# Designing a minibinder against an Acinetobacter transposase

The target is an IS200/IS605 family transposase from Acinetobacter, or possibly one domain of it. Enzymes of this family move mobile DNA elements around genomes.

The site combines an exposed strand edge with neighboring loops and helices. The starting design, a 63-residue minibinder, pairs its second strand with that edge and lays its first helix alongside.

Target sequence: MTAHPHCKYNLDFTLVLKTKDNKSFFDEAMLCRVKEIVKKLSSENDIELTGFDGHENHIKLNLLMHPNLTPSKFINTLKTVTSRHLRKEFPIQQSQFYYKERVIWDRGYCLVTSGDFGHTIDTYLNNEI

Starting binder: NPAVEEIVKAAVLLAYARQQGASEAEFDERFRRLRELARERVDDDLLRVEKSGNNLAVIVRDQ

Folding the sequences together gives this model.
């Protein structure tokens, strides 16, 4: 019987982040860069990025995380680092959507364990409580 | 926000506890206590916790 290839205490989460004011800010090149940055940040924090679903105004990440992880800190780092890189690399698009702003992400997030949370995710994406 | 971070951490640990064999009754009771703590510490407009069977969800409006 093979040992579990991942730590048996890891749990699979879906993290949903949306753009500030729900703007259709992302194009394909930007999403490619976001995925690269998220993958690197994940590996640096003992998180495995197991899925990435990019849209014009949000991303959905599948993350395999350890119980000792501080999710809020990782999410804040992810937002800060991606925002900084996109601002530097896509300055024209940044200024068109977020003129003189450093922040491209909504202040919140939706974090769920795997399962039937489609309605909860939609609630977050539609700015419902 | 330290209060939001504390609640999110507790929710994540509860999800792991269920995975590790905590009973449905223990999970439900701990979720009830978690929701009470969240309402005490953070405005409902800023943080919401939900459960569905063995699964948890957290919506944070202001990190």
């Amino acid at each position: 019987m093979t040992a579990h290839p991942h730590c048996k205490y890891n749990l699979d989460f879906t993290l949903v982040l949306k753009t500030k004011d729900n703007k259709s800010f992302f194009d394909e090149a930007m999403l490619c860069r976001v995925k690269e940055i998220v993958k690197k940040l994940s590996s640096e924090n003992d998180i495995e990025l197991t899925g990435f679903d990019g849209h014009e105004n949000h991303i959905k990440l599948n993350l395999l995380m350890h119980p000792n992880l501080t999710p809020s800190k990782f999410i804040n780092t992810l937002k800060t680092v991606t925002s900084r890189h996109l601002r530097k690399e896509f300055p024209i698009q940044q200024s068109q959507f977020y003129y003189k702003e450093r922040v491209i992400w909504d202040r919140g997030y939706c974090l769920v364990t795997s399962g039937d949370f489609g309605h909860t995710i939609d609630t977050y994406l539609n700015n419902e409580i | 926000n330290p209060a939001v971070e504390e609640i999110v951490k507790a929710a994540v640990l509860l999800a792991y506890a269920r995975q590790q064999g905590a009973s449905e009754a223990e999970f439900d009771e701990r979720f009830r206590r978690l929701r009470e703590l969240a309402r005490e510490r953070v405005d409902d407009d800023l943080l919401r916790v939900e459960k569905s069977g063995n699964n948890l969800a957290v919506i944070v409006r202001d990190q």

All structures and binding effects described here are predicted by computer, and none is an experimental result. Each variant mutates the template, meaning the best design so far, and is compared with it.

## The binder's strands and the end of its first helix

Arg48Glu reverses a charge on the binder's first strand, where arginine packs against the target's last residue, Ile129, and hydrogen bonds to its backbone. Predicted binding is essentially unchanged. Glutamate finds no steady partner, so the arginine's contact appears dispensable.

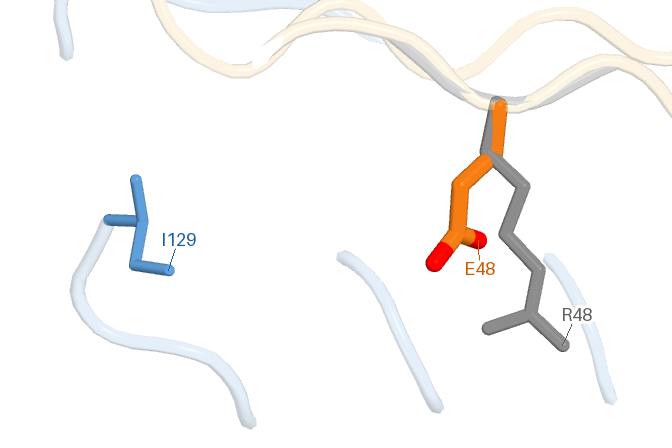
Arg48Glu near target Ile129, with the old side chain in gray, the new one in orange and target residues in blue. The close-ups each come from a single predicted structure, whose polar contacts are dashed; the text follows the consensus of the predictions, so the two can differ.

Near the end of the first helix, Gln20Asn shortens a side chain that rests on target Tyr9. The variant ranks about level with the template. Asparagine still reaches the ring, suggesting that the extra length adds little.

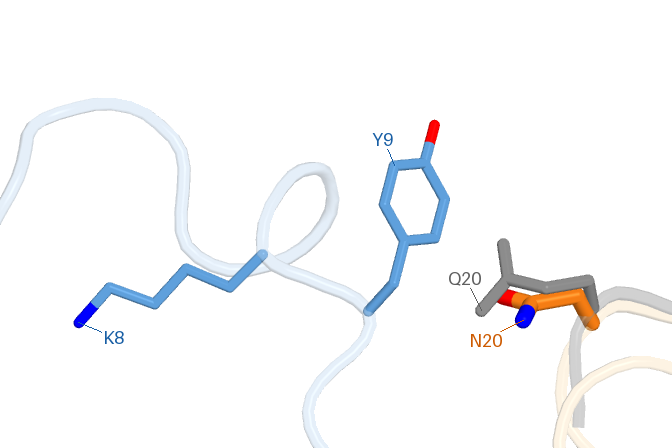
Gln20Asn beside target Lys8 and Tyr9.

Asn55Asp puts a negative charge on the second strand, where asparagine hydrogen bonds to target Thr113 and the Ser114 backbone and packs against Thr113 and Phe117. Predicted affinity holds steady. The similarly shaped aspartate loses the Ser114 bond but keeps the rest and adds contact with Gly115, apparently an even trade.

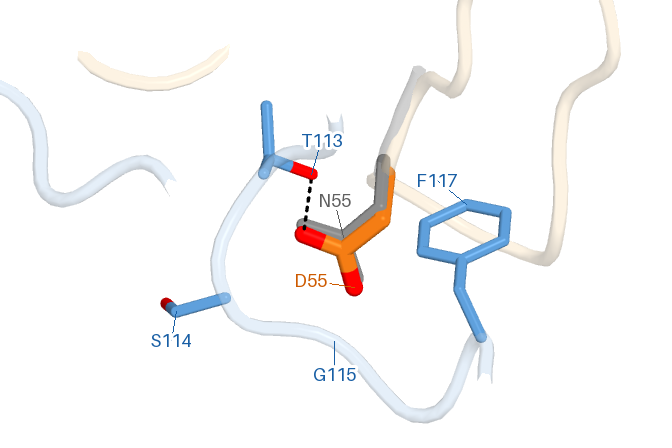
Asn55Asp with target Thr113, Ser114, Gly115 and Phe117.

Val60Met, Arg61Ser and Asp62Trp together alter the end of that strand and the following loop. Val60 pairs with and packs against target Tyr109, Arg61 only grazes the target, and Asp62 forms a salt bridge with target Arg107. The result is a large predicted loss. Methionine preserves the backbone pairing and serine makes little contact, while tryptophan leans on Arg107 without the salt bridge. Binder Gln19 also loses its bond to the target's Asn10 backbone. Added bulk or lost charges could be responsible, but the mutations cannot be separated.

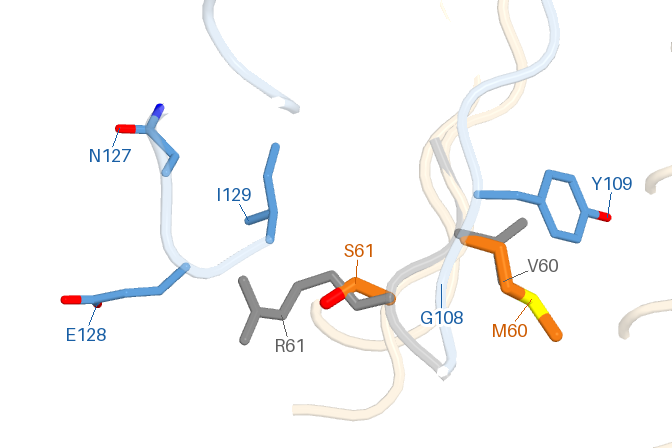
Val60Met and Arg61Ser among target Gly108, Tyr109, Asn127, Glu128 and Ile129.

## The helix face near the target's N-terminus

Gln20Met places a hydrophobic side chain where glutamine meets target Tyr9. There is no real predicted gain or loss. Methionine packs on the same ring, which seems indifferent to this neighbor's polarity.

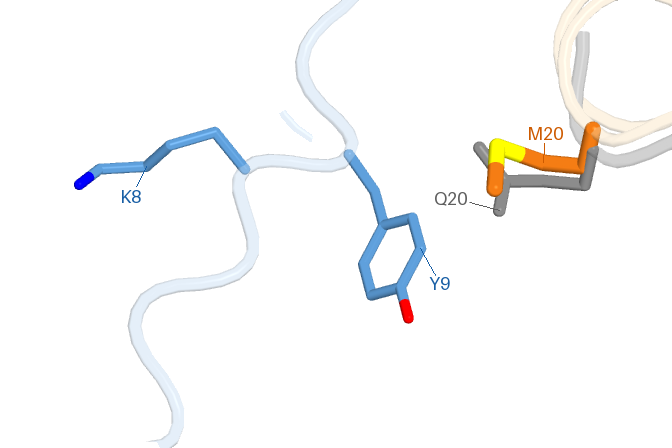
Gln20Met next to target Lys8 and Tyr9.

Gln19Ile removes the amide that hydrogen bonds to the backbone of target Asn10. This variant ranks about the same as the template. Isoleucine hardly reaches the target, but binder Leu13 and Ala15 settle against target Pro67 and Phe13, respectively, perhaps making up the difference.

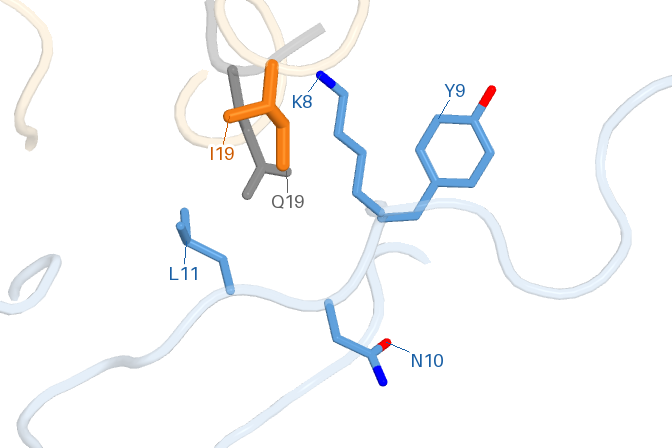
Gln19Ile facing target Lys8, Tyr9, Asn10 and Leu11.

Tyr16Asn shrinks a residue in the middle of the helix face. The tyrosine packs against target Tyr9, Asn10, Leu11, Phe13, His66 and Pro67, and hydrogen bonds to the backbone of Met65 and His66. The mutation is predicted to diminish binding. Asparagine touches only Leu11 and Pro67, and binder Gln19 loses its backbone bond. A short polar side chain probably leaves this largely hydrophobic pocket underfilled.

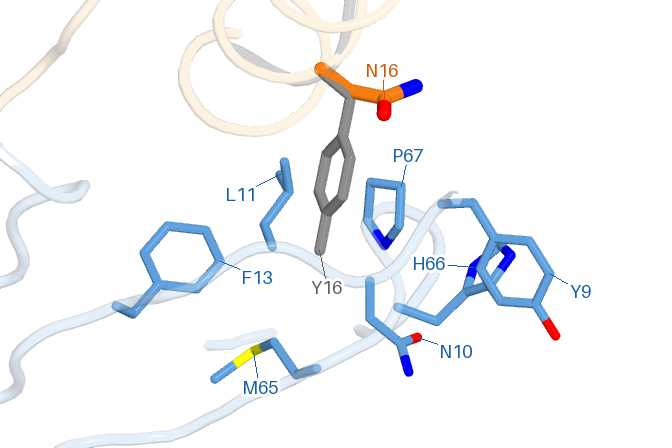
Tyr16Asn amid target Tyr9, Asn10, Leu11, Phe13, Met65, His66 and Pro67.

## The second strand and the loops

Asp45Arg, Asn55Glu and Gln63Ala arrive together. Asp45 only brushes target Ile129, and Asn55 sits at Thr113, Ser114 and Phe117. Gln63 hydrogen bonds to target Lys79, packs on Tyr109 and pairs with the Arg107 backbone. Predicted binding stays much as it was. Arginine makes no lasting contact, glutamate retains the Thr113 bond, and alanine keeps the pairing and packing but drops the Lys79 bond. These side chains may matter little, or their effects may cancel.

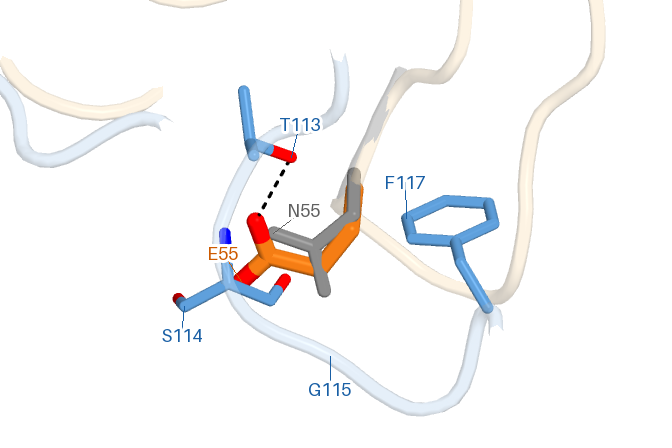
Asn55Glu alongside target Thr113, Ser114, Gly115 and Phe117.

## The middle of the helix and the strand contacts

Tyr16Met replaces the ring lying between target Leu11 and Pro67, along with its hydrogen bonds to the target's backbone. Predicted affinity rises, and this variant becomes the template. Methionine packs against target Leu11, Met65, His66 and Pro67. Binder Lys9 now hydrogen bonds to the backbone of target Pro67 and Leu69 and packs on Pro71. A plausible reading is that methionine fills the pocket better than asparagine and, being more flexible than tyrosine, lets the helix seat more snugly.

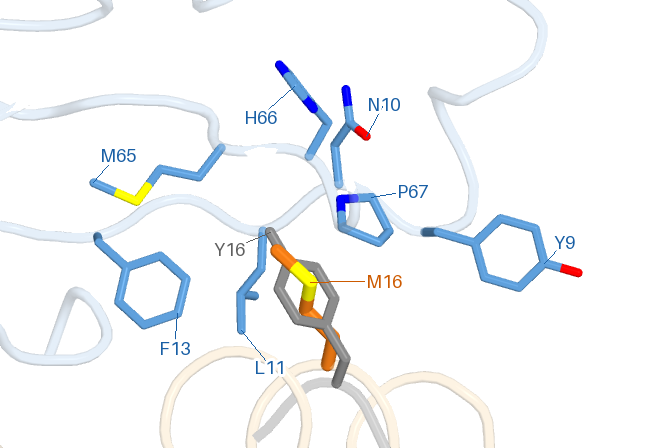
Tyr16Met surrounded by target Tyr9, Asn10, Leu11, Phe13, Met65, His66 and Pro67.

Next come Leu13Tyr, Gln20Val and Glu50Lys. In the template, Leu13 packs on target Pro67, Gln20 touches Tyr9 and bonds to the Lys8 backbone, and Glu50 hydrogen bonds to Thr120. The combination ranks far worse. Tyrosine and valine keep the packing, but the Lys8 and Thr120 bonds disappear, as do binder Lys9's contacts around Pro67. The larger ring might displace the helix, though no single mutation can be blamed.

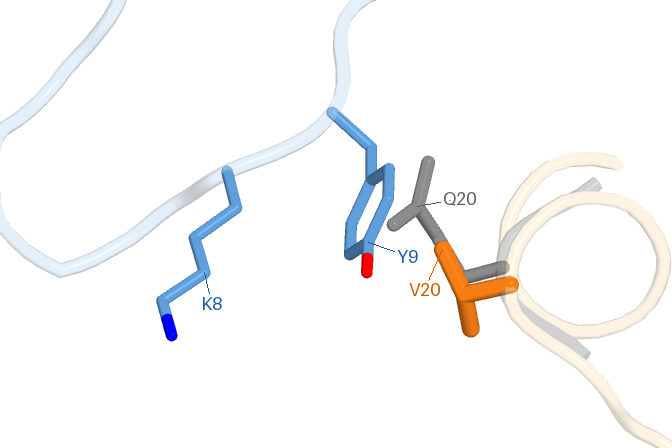
Gln20Val by target Lys8 and Tyr9.

Asp62Gly removes the side chain that forms a salt bridge with target Arg107. Predicted affinity scarcely moves. Glycine has almost no contact with Arg107, and binder Gln63 lets go of target Ser72, Asn76 and Lys79. Losing this salt bridge is therefore unlikely, on its own, to explain the earlier predicted loss in the variant containing Asp62Trp.

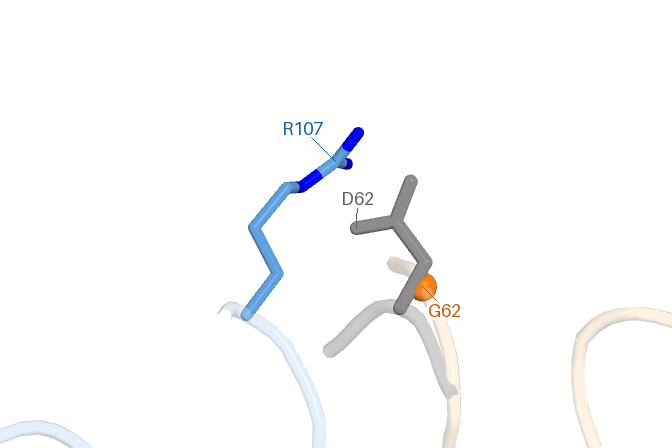
Asp62Gly opposite target Arg107.

Leu13Phe, tried alone, swaps the leucine on target Pro67 for an aromatic ring. Predicted binding is sharply reduced. Phenylalanine makes no stable target contact, and binder Lys9 again loses its hold on target Pro67, Leu69 and Pro71. The ring probably fits poorly here and unsettles the helix, which could also apply to the earlier tyrosine.

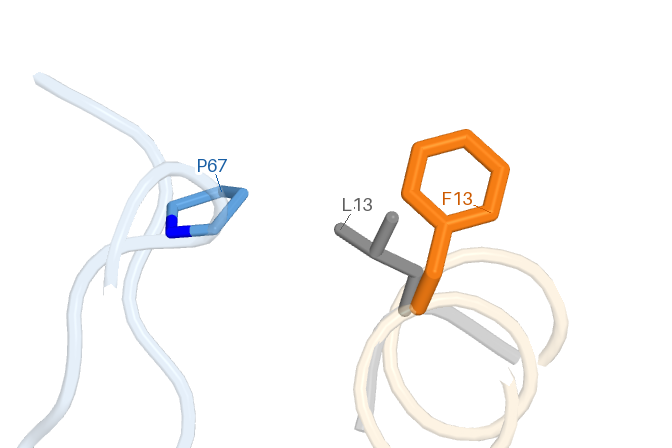
Leu13Phe near target Pro67.

Arg48Gln neutralizes an arginine that, in this template, only skims target Ile129. The ranking is effectively unchanged. Glutamine is similarly detached, consistent with a position on the fringe of the interface.

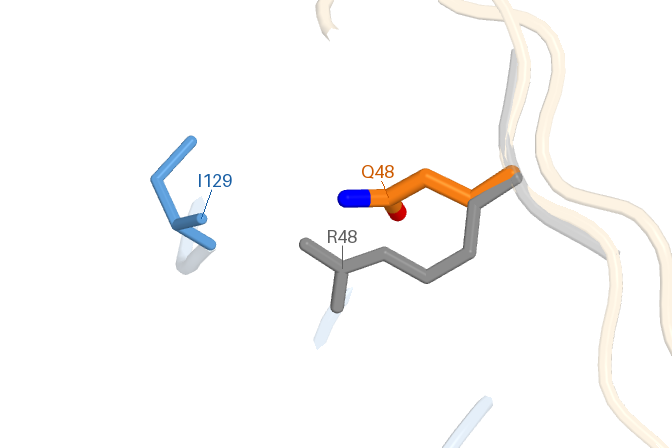
Arg48Gln close to target Ile129.

Glu5Leu, Leu13Phe and Ser52Leu replace residues that pack on target Ser72, Pro67 and Phe117, respectively. Predicted affinity falls steeply. Leu52 touches both Asp116 and Phe117 on the target, but Leu5 and Phe13 make little or no contact. Binder Lys9 loses its backbone bonds, and binder Val8 leaves target Pro71. Leu13Phe alone causes a large predicted loss and could account for this one, leaving the effects of the new leucines uncertain.

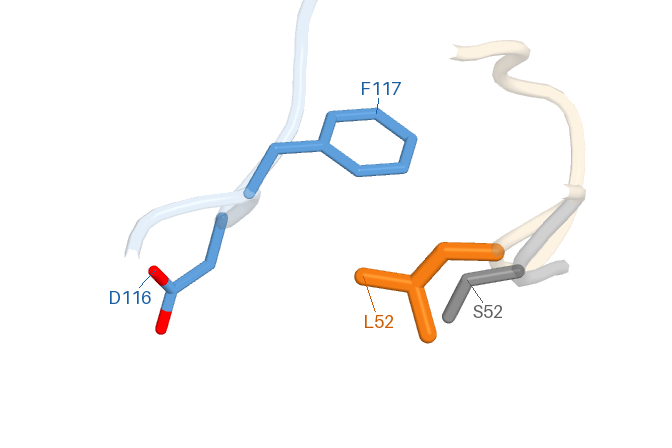
Ser52Leu with target Asp116 and Phe117.

## The rim of the interface

Gln19Lys, Asn55Gly and Asp62Asn change widely separated positions. Gln19 now packs on target Leu11, Asn55 bonds to Thr113 and packs on Thr113 and Phe117, and Asp62 forms the Arg107 salt bridge. Together they are predicted to boost binding, and the variant becomes the template. Lysine keeps the Leu11 packing and hydrogen bonds to the target's Asn10 backbone, while Gly55 and Asn62 make only glancing contact. Binder Gln63 trades its bonds to target Ser72 and Lys79 for one to Asn76. Lysine's reach, glycine's backbone freedom or the more positive net charge might help, but none is tested alone.

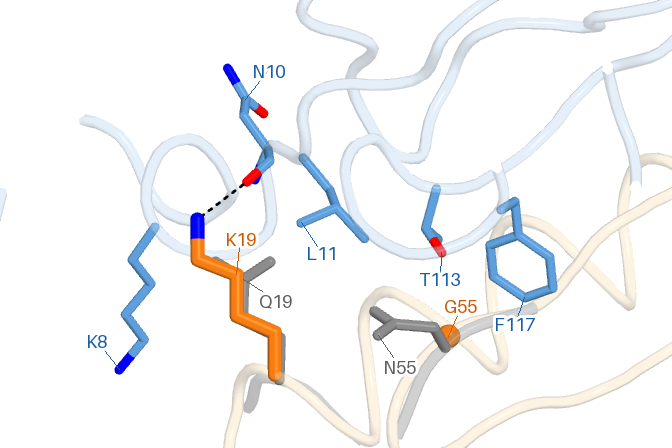
Gln19Lys and Asn55Gly with target Lys8, Asn10, Leu11, Thr113 and Phe117.

Gln20Gly strips away a side chain that packs on target Lys8 and Tyr9 and bonds to the Lys8 backbone. Predicted binding is about the same, so the template stays. Glycine only grazes Tyr9, and binder Lys19 loses its packing on target Leu11. As with asparagine and methionine, position 20 seems to contribute little.

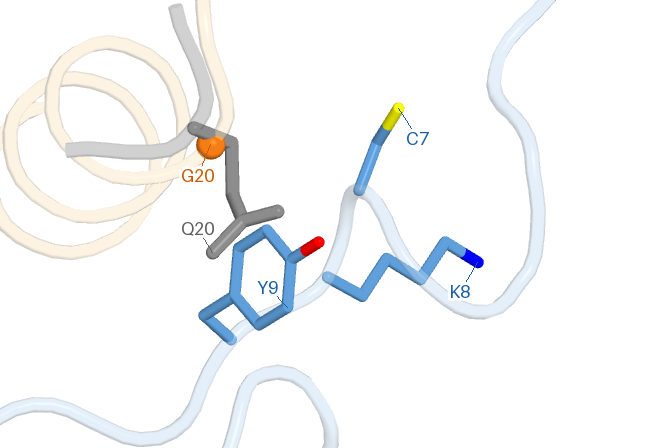
Gln20Gly beside target Cys7, Lys8 and Tyr9.

## What the target wants from a binder

The best design carries Tyr16Met, Gln19Lys, Asn55Gly and Asp62Asn. It ranks far better than the starting binder, and its interface is predicted with confidence.

Final binder: NPAVEEIVKAAVLLAMARKQGASEAEFDERFRRLRELARERVDDDLLRVEKSGNGLAVIVRNQ

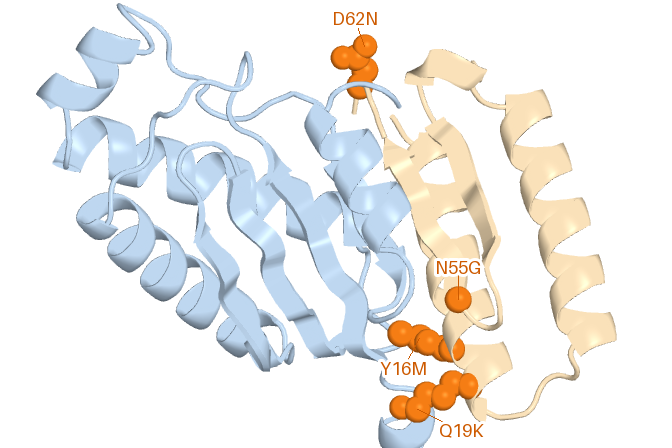
The final complex, with the target in pale blue, the binder in pale orange and side chains that differ from the start as orange spheres.

The predictions favor a binder that combines strand pairing with a closely seated helix. Binder Leu56, Val58 and Val60 pair through their backbones with target Thr113, Leu111 and Tyr109. Between them, small Ala57 packs on target Val112 and Phe117, and hydrophobic Ile59 on Thr120, Tyr124 and Ile129. Of these binder positions only 60 is varied, so their role is inferred mainly from the structure.

On the helix, the predictions favor a long, flexible hydrophobic residue at 16, with methionine ahead of tyrosine and asparagine behind both. They favor leucine at 13, against target Pro67. Binder Lys9's bonds to the target's Pro67 and Leu69 backbone accompany the better designs. Positions 20 and 48 tolerate varied side chains, and Lys19, Gly55 and Asn62 are favored as a set.

The changes to avoid are an aromatic ring at 13, a short polar residue at 16, and the combination of Met60, Ser61 and Trp62.